Target, gluconokinase from Agaribacter: MSDLTSKQTRLIVIMGVSGTGKSTLAENIAQRCQAVFVDADDFHSTQAKQMMSDGIPLTDDIRDQWILRLNAHIHTLLKNQQQCVVAYSGLISRQRKAVAACCDTSLSFLLDVSFDTLEKRLINRINAKQHFFNPALLQSQFDSFNPIGKDENITVLDGELSLDILVNQVLDSVNKA

Starting design, a 76-residue minibinder: MSEFLRKQRGSFLRLLEGVKPSPEGRERLLAQQLKIGDAWARYVAEADPELAARAERAKEEFKETVRREIEKARAQ

Structure prediction before any mutation:
């Protein structure tokens, strides 16, 4: 509890394309750690939110501005001595590095889910009369994804595992840091 | 004409032919695709009014293709 003042993980970053469950995982982790959950989608401009709602992919410039707003918020939370868990897509390498660099004690995780699995999840939502994103955005995100570089310290998780298993894997990594 | 609409059509066809949503899922997918076409054309016209007529034609071609493919799936 009060022993978190010396060296502790203050920023946890959960990444993944649409449909991987990154927000659900991040929210659960934040609750377990009594940290602030930050959904990066909340930091899109009104224009960008409308584009996503319409099924239209964002441009790189719009994503760059989005990341600047996200990182400004993260810095505010850290300045106020709060811990946070951030969920965002994590497609672009330079942006991943910028988010992780907000805190020297950050830990970053990528939910790895195959395209085929995500397609099946999307179809299940379509058939169940649930809300579903534009299928073309899935392909677009996979096409845009920058491979994880050797200079990036990102733990890749099997995103096809259950939520409980994934939460425990993240917490185990945090405890070993 | 548009790279966006070509990719959109490709993803739609892959889903329709490969994973095969239920009859009800097909109708929801159709409705979404038509709305996406409308939105795309609107964004193009707002960004460059000189492209509005071309965007409208590309949109209508896209929607006709989507409707035709759904009609084929209904007949199966």

The site had a largely hydrophobic patch (target F115, I123, I126 and P135) bordered by E119 and N127, a loop running from K129 to N134, and a separate stretch around M51, D54, I56 and P57. The binder faced it with helices 1 and 2 and the loop between them. All structures and binding outcomes here were computed, and none came from an assay.

## Design 1

S22E + Y43L was flagged as probably far looser than the starting design. Binder S22, in the loop, had hydrogen-bonded to target N127, while Y43 on helix 2 lay against target M51, D54 and I56 and hydrogen-bonded to D54. Leucine has no hydroxyl for that bond, and glutamate is larger than serine and charged. The variant had no reliable docked model, so either change could have been responsible.

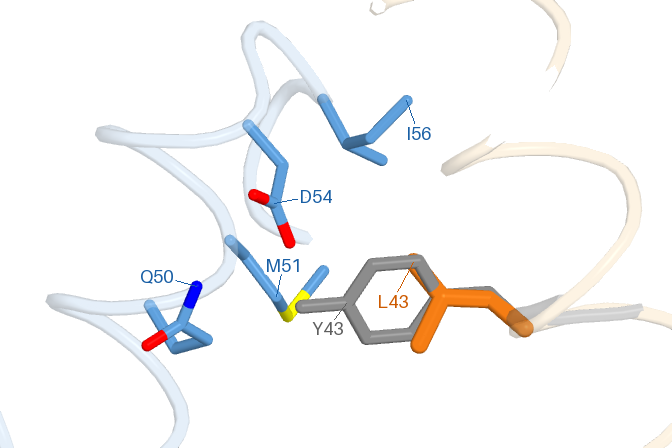
Y43L overlaid on the earlier pose near target M51, D54 and I56, with the old side chain gray, the new one orange and target residues blue. The close-ups each come from a single predicted structure, whose polar contacts are dashed; the description keeps to bonds found in a majority of the models.

## Design 2

Applied to the starting design, R14L + R42Q was predicted to disfavor binding strongly. Binder R14 on helix 1 had rested on target F115, and R42 on helix 2 had formed a salt bridge with target D54. Both positive charges were removed at once, which may have weakened attraction to acidic parts of the site. No convincing complex emerged.

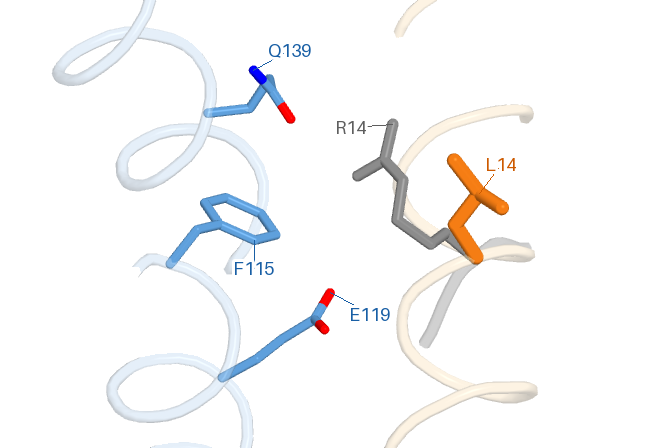
R14L overlaid on the earlier pose, near target F115, E119 and Q139.

## Design 3

The predicted affinity conferred by L15W + R28N trailed far behind that of the starting design. Binder L15 had sat against target I123 and P135, where tryptophan may be too bulky. R28 on helix 2 had hydrogen-bonded to the backbone of target R125, I126 and Q130 while lying along K129 and F132. Asparagine probably could not reach as far, though the docking was too uncertain to check.

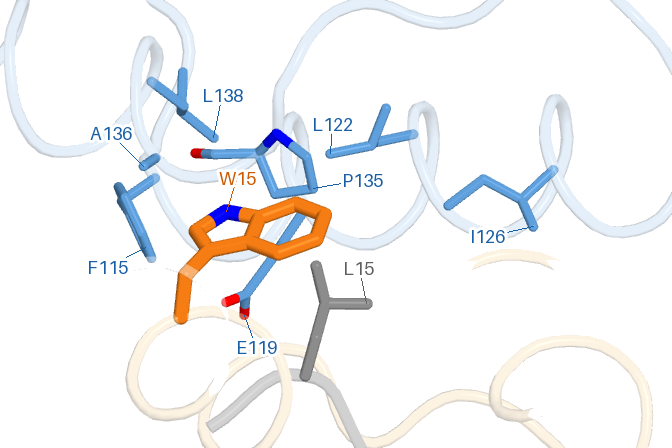
L15W overlaid on the earlier pose, among target L122, I126 and P135.

## Design 4

Set against the starting design, the R28A + Q32L variant came out far behind in computed affinity, with no dependable pose. Binder Q32, a turn along from R28, had touched target F132 and hydrogen-bonded to its backbone. Neither alanine nor leucine has side-chain hydrogen-bond donors, so the pair plausibly gave up much of the hold on the target loop.

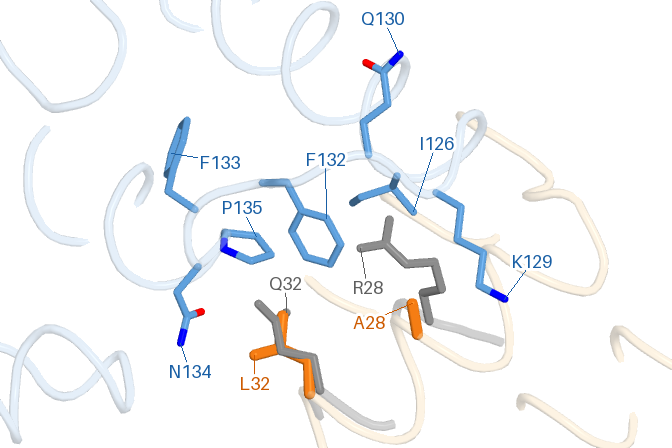
R28A and Q32L beside target I126, K129, Q130 and F132.

## Design 5

With P21A + R54E + A58E, the complex was predicted to form more readily, and this became the best design so far. Binder P21, in the loop, had touched target I123, whereas A21 made no lasting contact. Binder positions 54 and 58, on helix 3, made none before or after.

Elsewhere, binder K7 gained a salt bridge to target D143, L15 reached L122, and Q8 traded its hydrogen bond to N134 for contact with A136. Binder F4 lost target I56, and S11 lost A136. A more flexible loop or the added negative charge may have helped, but the contacts did not clearly explain the gain.

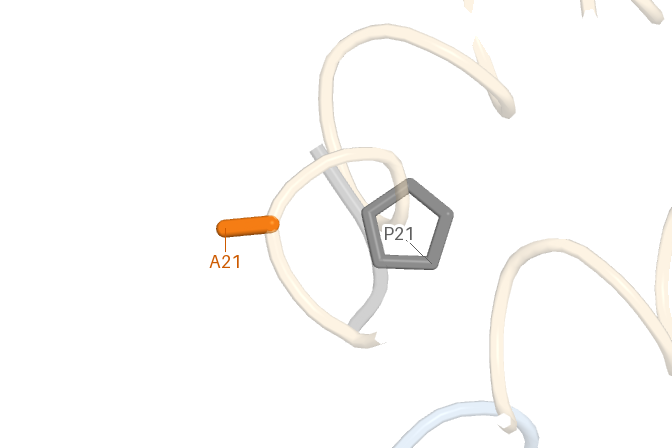
P21A, with the old binder overlaid on the new pose and no target residue near enough to draw.

## Design 6

R9K + G10E + A73V was flagged as probably indistinguishable from design 5, which stayed the best so far. Binder positions 9 and 10 on helix 1 and 73 on helix 3 had no persistent target contact with either set of side chains. That fit the neutral result, even with a charge added.

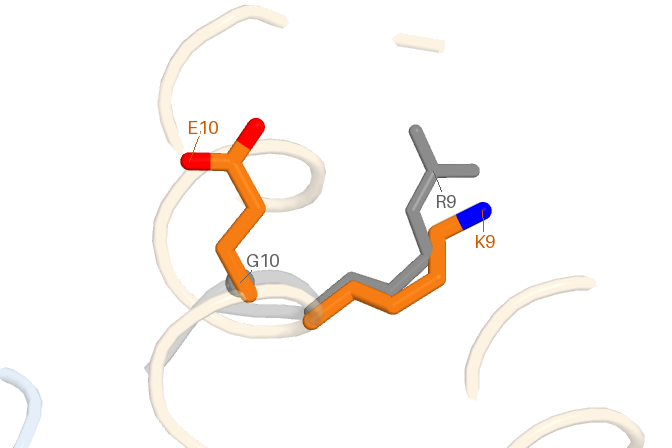
R9K and G10E, with no target residue near enough to draw.

## Design 7

Applied to design 5, L15I + R42N was predicted to favor binding, and both substitutions were carried forward. Binder L15 had contacted target L122, I123 and P135, and I15 kept the last two while exchanging L122 for E119. N42 gave up the salt bridge to target D54, which was therefore dispensable in this model.

Helix 1 also regained earlier contacts: binder F4 with target I56, S11 with A136, and the Q8 hydrogen bond to N134. The bridge from binder K7 to target D143 was among those lost. Isoleucine branches closer to the backbone than leucine and may have seated the helix better, although its effect was not separated from that of R42N.

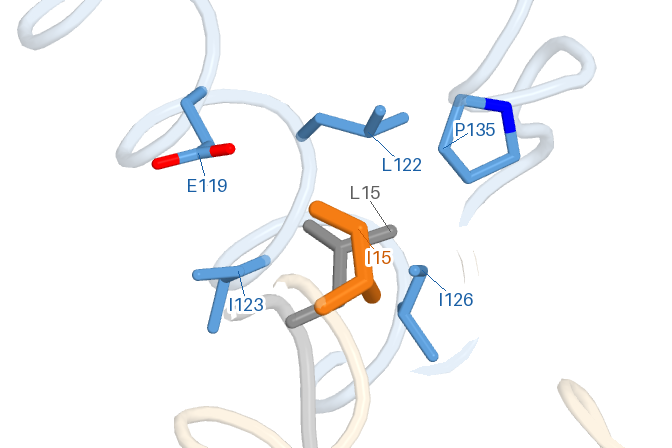
L15I among target E119, L122, I123, I126 and P135.

## Design 8

The modelled affinity conferred by V19I + R28E fell far short of design 7, now the best so far, and no trustworthy pose was found. Binder V19 had fitted against target I123 and I126, and isoleucine added only one carbon there. R28E was the more drastic change, putting a negative group where arginine had donated hydrogen bonds to the target backbone. That made it the likelier cause.

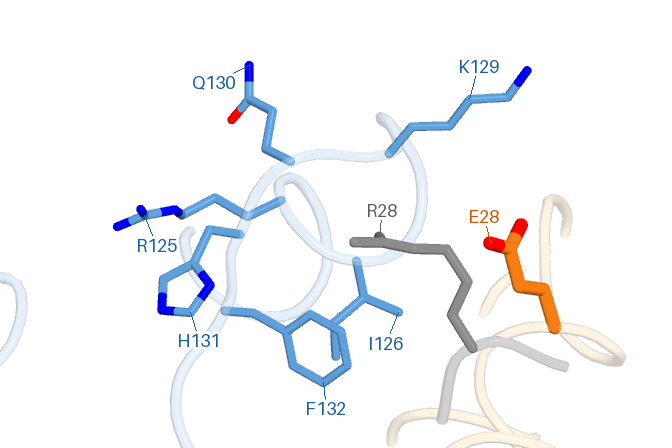
R28E overlaid on the earlier pose, beside target R125, I126, Q130 and F132.

## Design 9

The predicted affinity of F4V + I15V + Q33D, set against design 7, came out well behind. Binder F4 had covered target I56 and P57, and I15 had met E119, I123 and P135, so both valines removed nonpolar surface from helix 1. Binder Q33 had only grazed target N134 and P135, and aspartate brought a charge to that edge. Without a credible complex, these effects could not be told apart.

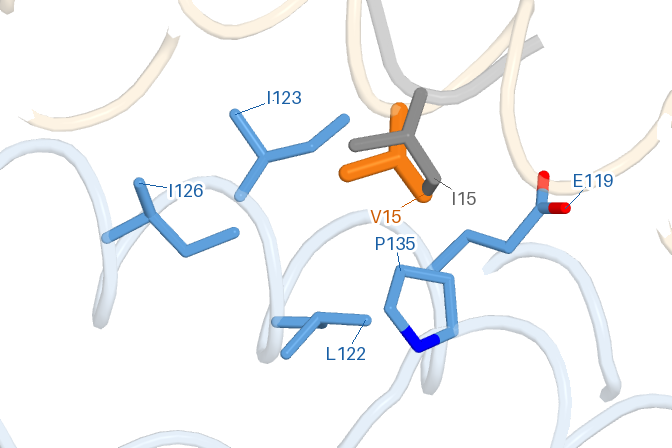
I15V near target E119, I123 and P135.

## Design 10

With I15L + G37A, the complex was expected to form much less readily than with design 7. Binder L15 again touched target L122 in place of E119, and position 37 on helix 2 had no steady contact as glycine or alanine. The hydrogen bonds from binder Q8 to target N134 and from Q32 to the F133 backbone disappeared, while the bridge from K7 to target D143 returned.

This largely reversed the contact changes of design 7, supporting a preference for isoleucine at 15. Still, G37A could have contributed by changing the packing within the binder.

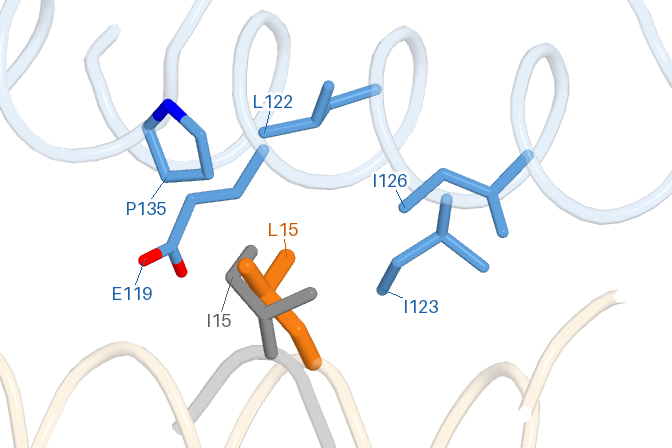
I15L among target E119, L122, I123 and P135.

## Design 11

I15K + R28T + Q32L was flagged as probably much looser than design 7 and could not be placed reliably. Lysine at binder position 15 put a charge where isoleucine had met target I123 and P135. Threonine at 28 was probably too short for arginine's backbone partners, and leucine at 32 could not keep glutamine's hydrogen bond to the target F133 backbone.

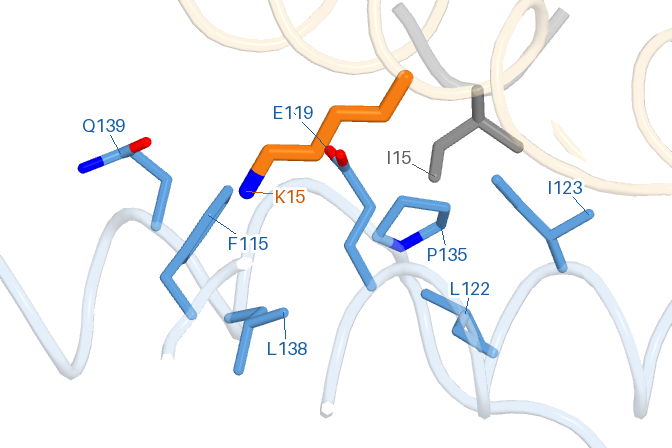
I15K overlaid on the earlier pose, near target E119, I123 and P135.

## Design 12

Applied to design 7, Q8M + R28K was computed to disfavor binding heavily, and the pose shifted. Binder M8 lay on target P135 and A136, with no hydrogen bond to N134. K28 kept only the contact with target F132 and lost all of arginine's backbone hydrogen bonds. Binder F4 moved from target I56 and P57 to Q139 and S140.

Positive charge alone thus seemed insufficient at 28. Arginine's flat guanidinium group can donate to several carbonyls at once, an arrangement lysine struggles to copy. Q8M may have shared the blame.

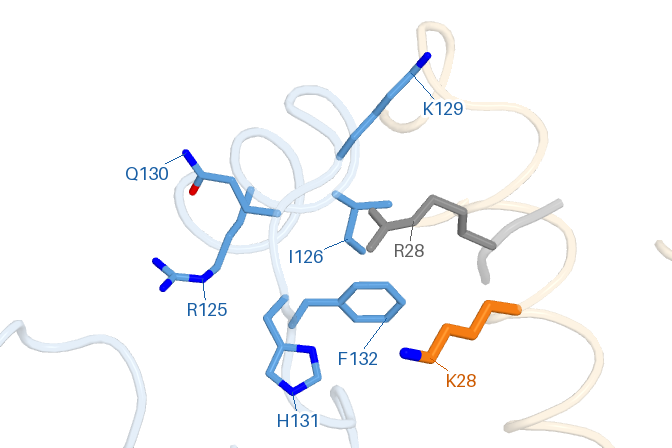
R28K beside target R125, I126, Q130 and F132.

## Design 13

The expected affinity conferred by Q8V + R14S + V19W lagged far behind design 7, with no well-defined complex. Valine could not replace the hydrogen bond from binder Q8 to target N134. Serine could not form the salt bridge that binder R14 made with target E119 in design 7. Tryptophan at 19 may also have crowded target I123 and I126.

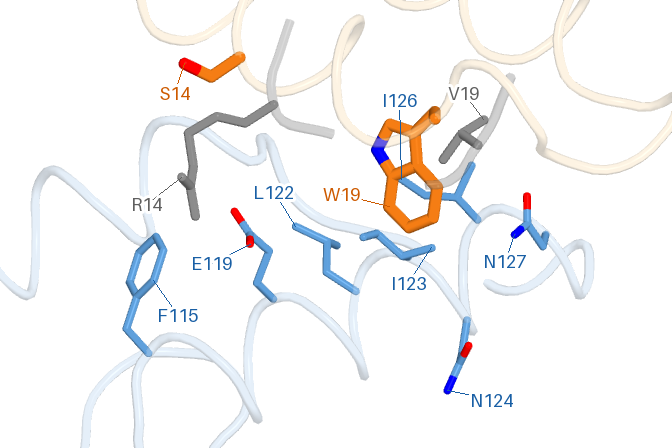
V19W and R14S overlaid on the earlier pose, near target F115, E119, I123 and I126.

## Design 14

Set against design 7, the S22N + R28H + L29A variant came out far behind in predicted affinity, and its placement was uncertain. Binder S22 had rested against target N127, and L29 had only brushed F132. R28 had more to lose, and histidine, being shorter and mostly uncharged, seemed a poor stand-in for its hydrogen bonds to the target backbone.

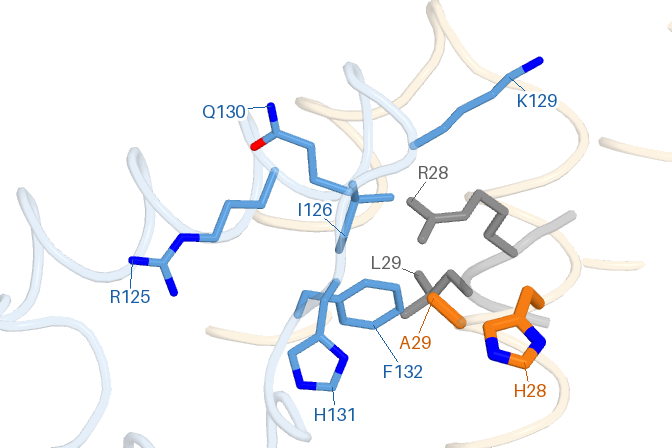
R28H and L29A near target I126, K129, Q130 and F132.

## Design 15

With R14K + I15K + E24R, the complex was predicted to form far less readily than with design 7, and no pose was convincing. Binder K14 could in principle still pair with target E119, but K15 again brought charge to the hydrophobic patch. Binder E24, on helix 2, had lain against target K129, so arginine there risked repulsion.

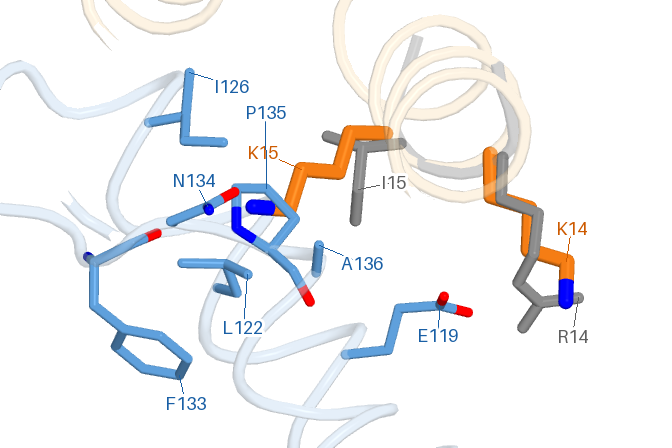
I15K and R14K overlaid on the earlier pose, near target E119, L122 and P135.

## Design 16

F4R + R28Y was flagged as probably far looser than design 7, again without a reliable complex. The pair swapped an aromatic residue for arginine at one site and did the reverse at another. Binder R4 was likely a poorer partner than phenylalanine for nonpolar target I56 and P57. Y28 might lie against target F132, but its hydroxyl could hardly replace arginine's hydrogen-bond network.

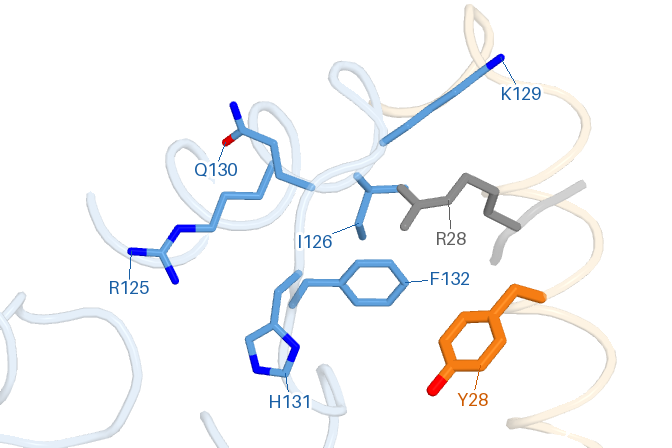
R28Y beside target R125, I126, Q130 and F132.

## Design 17

Applied to design 7, Q8I + S11R + Q32M was predicted to disfavor binding sharply, although every new side chain touched the target. Binder I8 met target A136 and Q139, losing the hydrogen bond to N134. R11 left serine's spot against target P135 and A136 to lie on F115 and hydrogen-bond to Q139. M32 touched target F132 and N134 but lost the bond to the F133 backbone.

Binder R28 also lost its bond to the target I126 backbone, and F4 left I56. The new contacts apparently did not compensate for the weaker hold on the target loop.

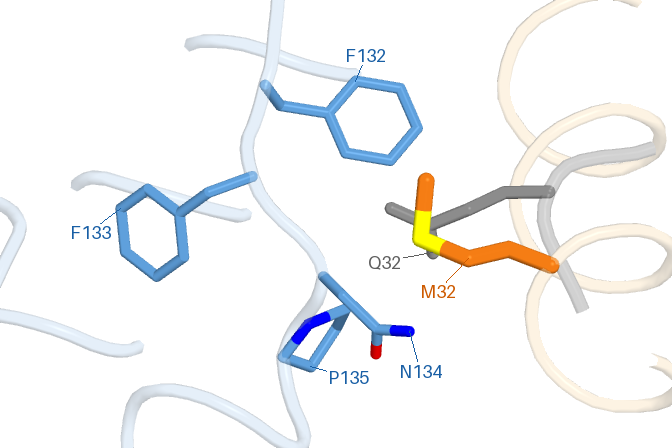
Q32M beside target F132, F133 and N134.

## Design 18

The computed affinity conferred by F4V + I15M + V19S trailed design 7 by a wide margin, with no dependable docking. All three were hydrophobic contacts on binder helix 1. Valine offered target I56 and P57 less surface, methionine was more flexible than isoleucine against I123 and P135, and serine put a small polar group beside I123 and I126. Any of these could have loosened the helix.

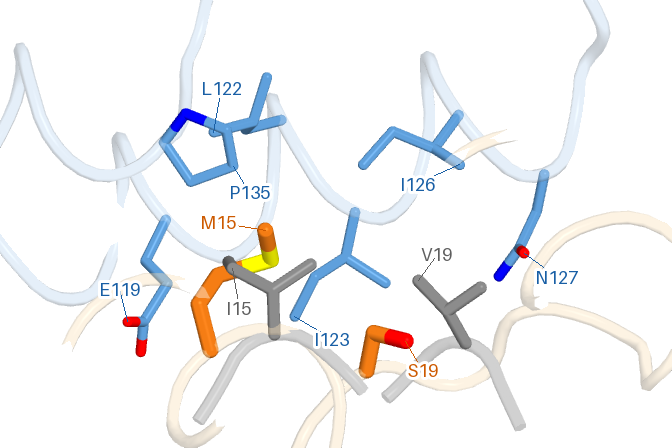
I15M and V19S overlaid on the earlier pose, near target I123, I126 and P135.

## What the predictions favor

The best overall was design 7, carrying L15I + P21A + R42N + R54E + A58E. It was predicted to bind far better than the start, with a confidently modelled interface.

Final sequence: MSEFLRKQRGSFLRILEGVKASPEGRERLLAQQLKIGDAWANYVAEADPELAAEAEREKEEFKETVRREIEKARAQ

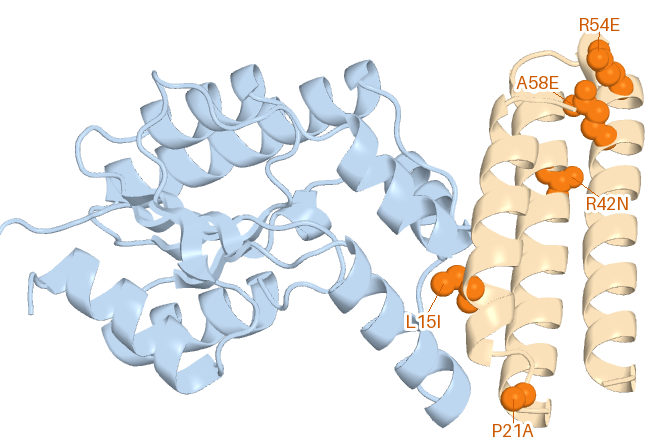
The final complex, with the target pale blue, the binder pale orange and side chains that differ from the start as orange spheres.

Since substitutions always came in groups, the preferences at single positions are inferences. The most consistent was for arginine at binder position 28, bonding to the backbone of target R125, I126 and Q130. Every design that replaced it, even with lysine, fared far worse. The predictions also favored glutamines at binder positions 8 and 32, bonding to target N134 and the F133 backbone, over nonpolar replacements.

On helix 1, they favored compact, branched hydrophobic residues, I15 and V19, against target I123, I126 and P135. Binder F4 covered target I56 and P57, a small S11 fitted against P135 and A136, and R14 paired with E119. On helix 2, binder E24 lay beside target K129 and Y43 against M51, while the salt bridge from position 42 to target D54 could be given up.

The predictions argued against charge or large rings at binder positions 15 and 19, shrinking the hydrophobic side chains of helix 1, and trading hydrogen bonds to the target loop for extra nonpolar contact.